Client: Which surface does this minibinder cover? The target is a secreted protein/lipoprotein from Frankiaceae.

Target sequence: MAPVGAATLAAYRGMWEDWVALAATGDYQNPRLANHASGRALSLIYKAIYKDRAAGLHSEGRPVLSPKIVAMTPESSPDRATVSDCVDTSPWVSVRSTGERQADSPSGRHAVQALAVLGNGMWKVDQLVIQDLGTC

Starting binder: EMSEEYLKFLDSPDFDKFPELFREFVKTNPGSKKFIKKIKNAKSPEEVKKITLKEFKKEVPEAYEIVKDMSPKQLKGLMFFAIAKAEASQ

Consultant: Mainly a target helix bearing Leu42, Ser43, Tyr46, Lys47, Tyr50 and Lys51, plus nearby loops. All structures and outcomes here are computed predictions, untested by experiment.

Client: The first round is L7E. Binder Leu7 rests against target Tyr50 and Ala54. Is the variant predicted to bind better?

Consultant: No, it is predicted to be comparable, so the start remains the working design. Glu7 keeps Tyr50 but loses Ala54, while binder Asp16 gains a salt bridge to target Arg40. Leucine seems dispensable here.

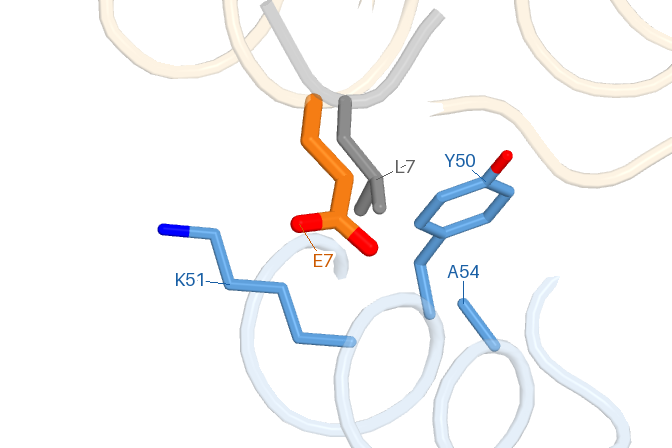
L7E beside target Tyr50, Lys51 and Ala54, with the old side chain gray, the new one orange and target residues blue. Here and below, any dashes link polar atoms that lie close in one sampled model; the discussion ignores those that don't recur across predictions.

Client: Next, L7E comes with F80K. Binder Phe80 only grazes target Gln29. Gain, loss or neutral for predicted binding?

Consultant: A gain, and both substitutions enter the working design. Glu7 again meets target Tyr50, Lys80 still grazes Gln29, and binder Ser3 gains a backbone hydrogen bond to Tyr50. Since L7E alone is neutral, F80K appears to make the difference, perhaps because lysine suits a solvent-facing edge better.

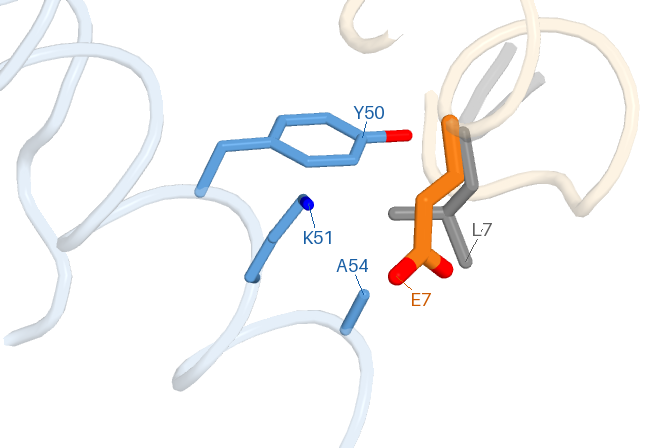
L7E near target Tyr50, Lys51 and Ala54.

Client: Now D16S with K80E. Binder Asp16 has no stable target partner, and Lys80 skims target Gln29. I claim better predicted binding. Agree?

Consultant: Disagree; it is predicted to be far worse, with no reliable placement on the target. Reversing the charge at position 80 may hurt, but neither substitution is isolated.

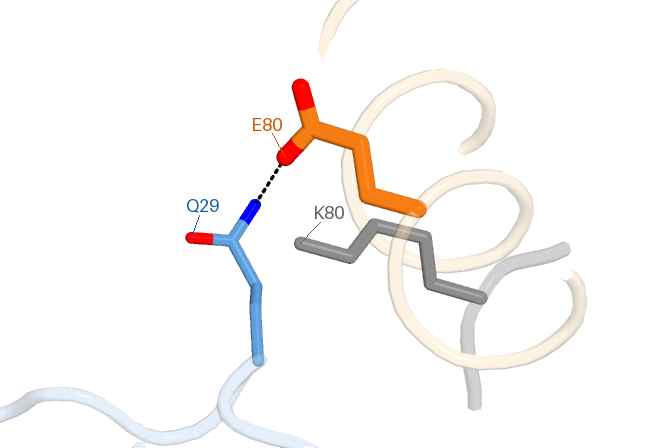
K80E beside target Gln29.

Client: In Y6P, the binder loses a tyrosine that hydrogen-bonds to target Tyr46 and leans on Tyr50. Is predicted binding worse?

Consultant: Yes, far worse, and no convincing complex emerges. Proline removes the ring and hydroxyl, and probably disturbs the binder's first helix.

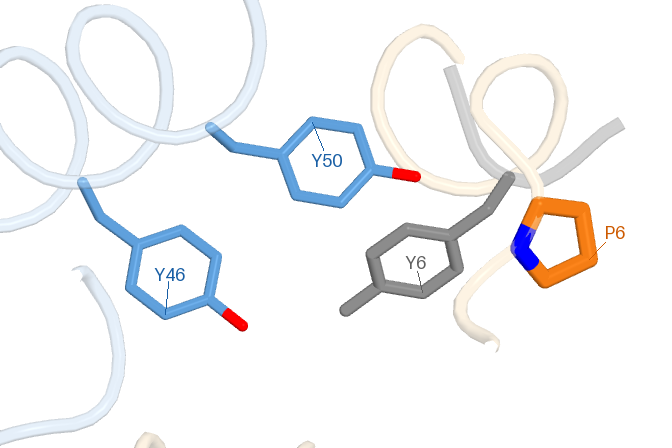
Y6P with target Tyr46 and Tyr50.

Client: Y6M replaces that same tyrosine, alongside K85Q. Binder Lys85 lies against target Gly39 and Leu42. Is this expected to bind better?

Consultant: No, it is expected to be worse. Met6 keeps Tyr50 but loses the Tyr46 bond. Gln85 retains the packing and hydrogen-bonds to target Ser43 and the Gly39 backbone. Binder Asp16 picks up target Arg40, while binder Phe15 loses target Lys47. The missing Tyr46 bond is plausibly costly, though either substitution could contribute.

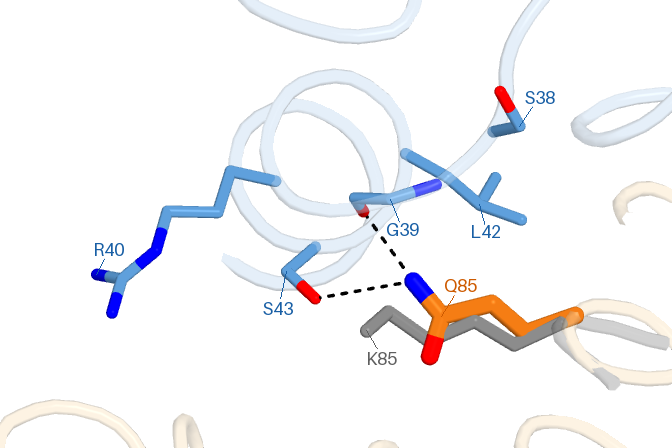
K85Q among target Ser38, Gly39, Arg40, Leu42 and Ser43.

Client: What about M2Q? Binder Met2, in the opening loop, nestles among target Tyr28, Tyr50, Arg53 and Ala54. Predicted gain, loss or neutral?

Consultant: A large loss. Gln2 makes no lasting contact, and binder Ser3 loses its bond to Tyr50. This patch apparently favors a flexible hydrophobic side chain over a polar amide.

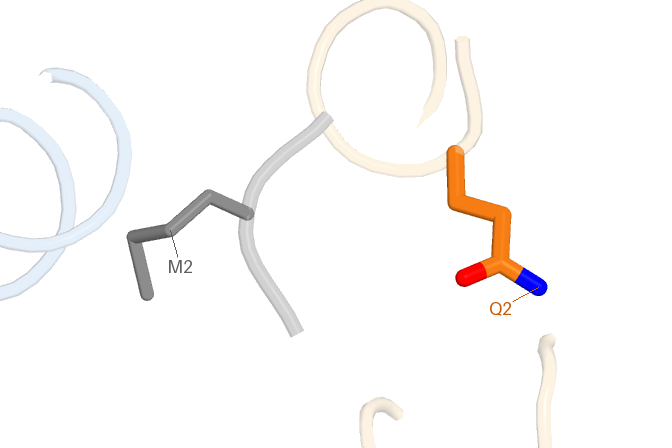
M2Q, with the old binder laid onto the new pose and no target residue near enough to draw.

Client: Next come D16M and F81Y. Binder Asp16 lacks a steady contact, while Phe81 in the sixth helix covers target Leu42, Ser43 and Tyr46. Suppose I say modelled binding improves?

Consultant: I disagree; it is modelled as far worse, without a dependable pose. The added hydroxyl may be awkward to bury, but this pair cannot assign blame.

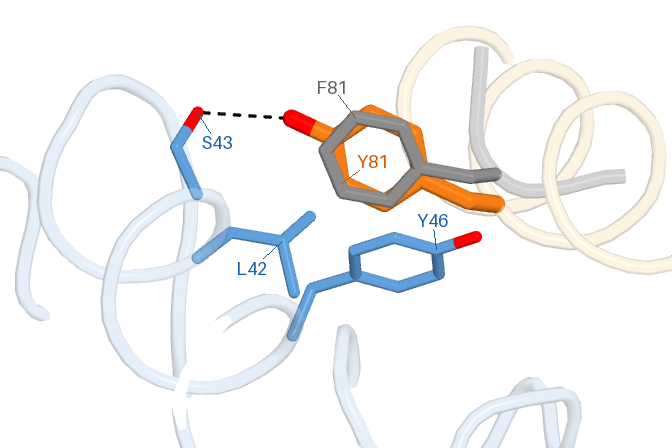
F81Y facing target Leu42, Ser43 and Tyr46.

Client: And D11E with A88D? Binder Asp11 forms a salt bridge with target Lys51, and binder Ala88 touches target Ser38. Is expected binding weaker?

Consultant: Yes, much weaker, and the binder's placement becomes uncertain. Longer glutamate might misalign the bridge, or aspartate might crowd a spot suited to alanine.

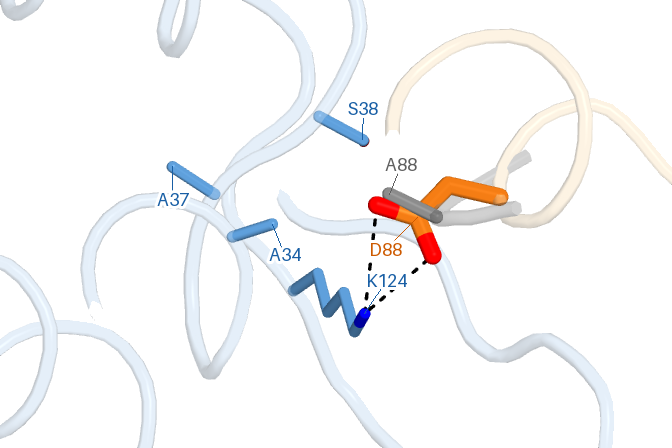
A88D near target Ala34, Ala37, Ser38 and Lys124.

Client: Y6W returns to binder Tyr6, the partner of target Tyr46 and Tyr50. Is tryptophan predicted to do better?

Consultant: No, far worse. Trp6 still meets Tyr50 but makes no hydrogen bond to Tyr46, and its larger ring may fit poorly.

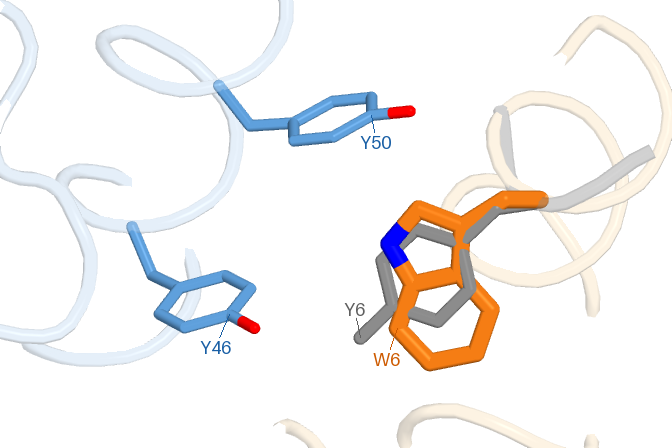
Y6W beside target Tyr46 and Tyr50.

Client: Y6F removes only that tyrosine's hydroxyl. How would you label the prediction: gain, loss or neutral?

Consultant: A loss, though milder than with tryptophan. Phe6 keeps target Tyr50 and lacks the Tyr46 bond. This is the cleanest evidence that the hydroxyl matters.

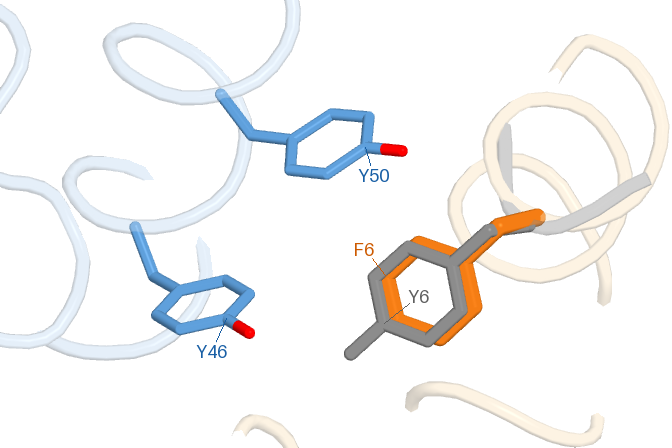
Y6F beside target Tyr46 and Tyr50.

Client: Now E7D with A84P. Binder Glu7 rests on target Tyr50, and binder Ala84 brushes target Ala34. My claim is stronger predicted binding. Agree?

Consultant: Disagree; the prediction is far worse, with no trustworthy arrangement. Proline may break the sixth helix, and aspartate is shorter and less helix-friendly than glutamate. Either could be responsible.

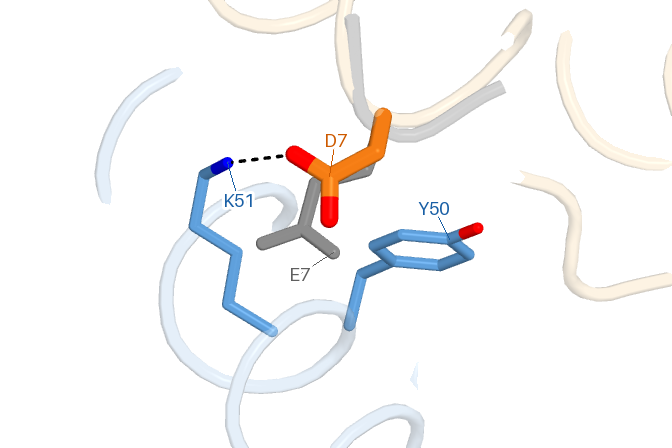
E7D near target Tyr50 and Lys51.

Client: D16F and K85E replace the binder's unengaged Asp16 and the lysine against target Gly39 and Leu42. Is computed binding worse?

Consultant: Yes, far worse, despite added contacts. Phe16 reaches target Arg40 and Ser43, while Glu85 keeps Leu42 and bonds to the Gly39 backbone. Binder Asp11 and Glu20 form salt bridges to target Lys47 and Arg40 respectively, and binder Ala88 gains a backbone bond to target Lys124. These contacts do not explain the decline.

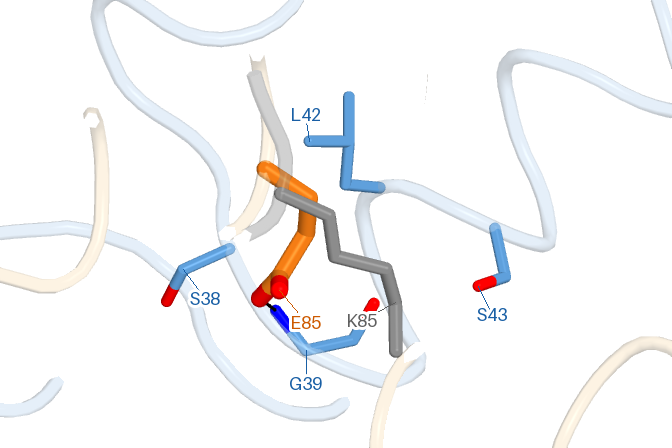
K85E among target Ser38, Gly39, Leu42 and Ser43.

Client: S3V changes the binder loop residue with the backbone bond to target Tyr50. Is it predicted to bind better?

Consultant: No, it is predicted to be far worse. Val3 merely skims target Tyr50 and Ala54, and binder Met2 loses target Tyr28, Tyr50 and Arg53. Branched valine probably reshapes the loop, so even a backbone contact can depend on the side chain.

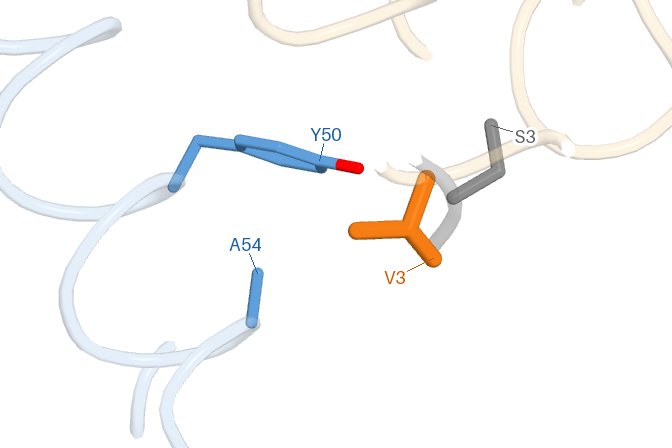
S3V near target Tyr50 and Ala54.

Client: Now F81Y alone, at the binder ring covering target Leu42, Ser43 and Tyr46. Gain, loss or neutral in the prediction?

Consultant: A large loss. Tyr81 keeps those partners and hydrogen-bonds to Ser43, while binder Lys85 bonds to the target Gly39 backbone. Accommodating the hydroxyl may cost more than those bonds repay, which could also account for the earlier pairing with D16M.

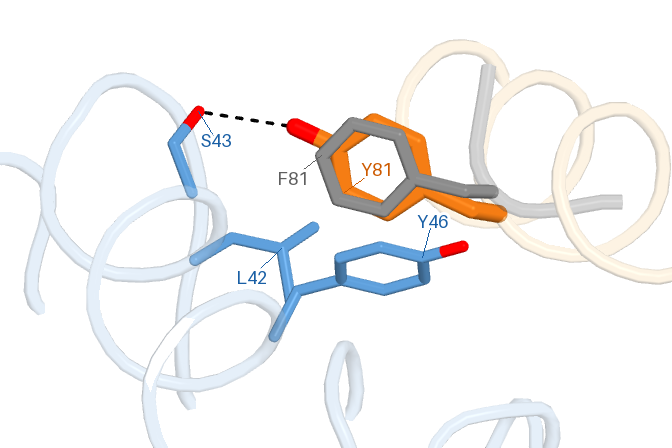
F81Y against target Leu42, Ser43 and Tyr46.

Client: P19L replaces binder Pro19, in the second helix, which has no persistent target contact. I claim it is predicted to bind better. Agree?

Consultant: Agree; it is predicted to be far better and joins the working design. Leu19 only brushes target Ser43, which binder Phe15 stops touching. Contacts hardly explain this; replacing proline may steady the helix.

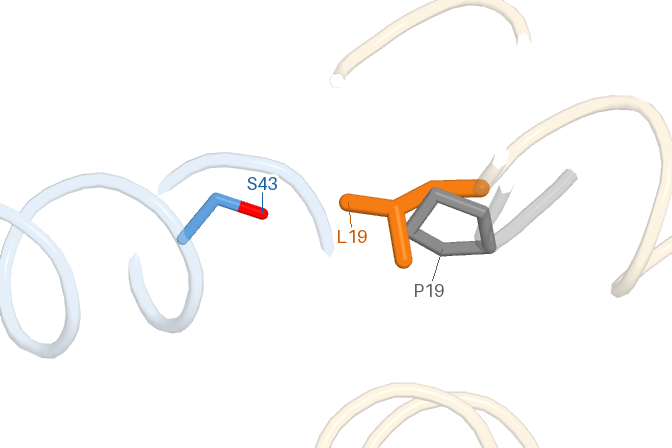
P19L beside target Ser43.

Client: Then L10E with G77W. Binder Leu10 sits against target Tyr46, Lys47 and Tyr50, while binder Gly77 just reaches target Gln29 and Tyr46. Is predicted binding worse?

Consultant: Yes, far worse, with no credible docking, so neither is kept. Glutamate may bury a charge among aromatic rings, and tryptophan may not fit where glycine does. Their effects cannot be separated.

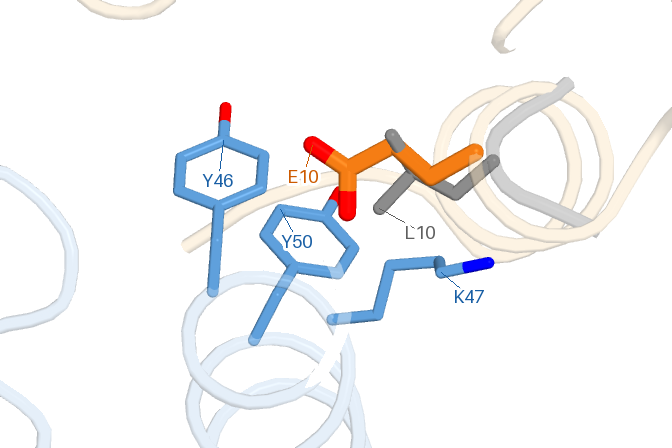
L10E with target Tyr46, Lys47 and Tyr50, the variant laid onto the earlier design's pose.

Client: Which design comes out best overall?

Consultant: The one carrying L7E, P19L and F80K, predicted to bind far better than the start, with a confidently modelled interface.

Final binder: EMSEEYEKFLDSPDFDKFLELFREFVKTNPGSKKFIKKIKNAKSPEEVKKITLKEFKKEVPEAYEIVKDMSPKQLKGLMKFAIAKAEASQ

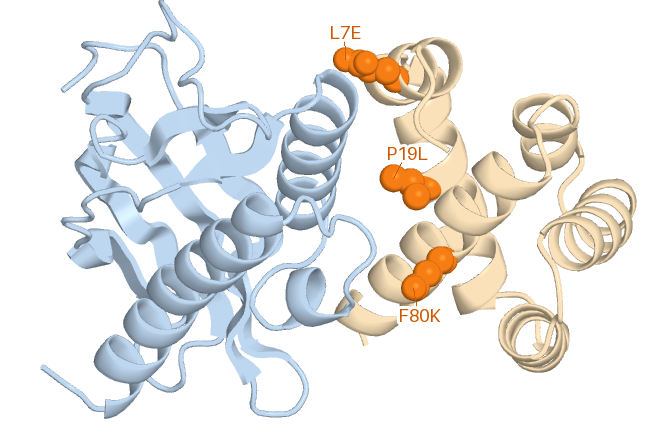
The whole final complex, with the target pale blue, the binder pale orange and side chains that differ from the start as orange spheres.

Client: So what does this target want from a binder?

Consultant: The predictions favor hydrophobic cover around target Tyr46 and Tyr50, supplied by the binder's flexible Met2, aliphatic Leu10 and aromatic Phe15 and Phe81. Binder position 6 does best with tyrosine, offering both ring and hydroxyl, and position 3 prefers serine to valine.

Around that core, the favored design keeps binder Glu7 and Asp11 against target Lys51, binder Lys80 against target Gln29, and binder Lys85 against target Gly39 and Leu42. Leucine beats proline at binder position 19, despite little contact.

The predictions argue against a polar side chain at binder position 2, a hydroxyl on the ring at 81 and proline within these helices. Less certainly, since those substitutions come paired, they disfavor acidic residues at 10, 80, 85 and 88. Extra contacts alone are no reason to expect tighter binding.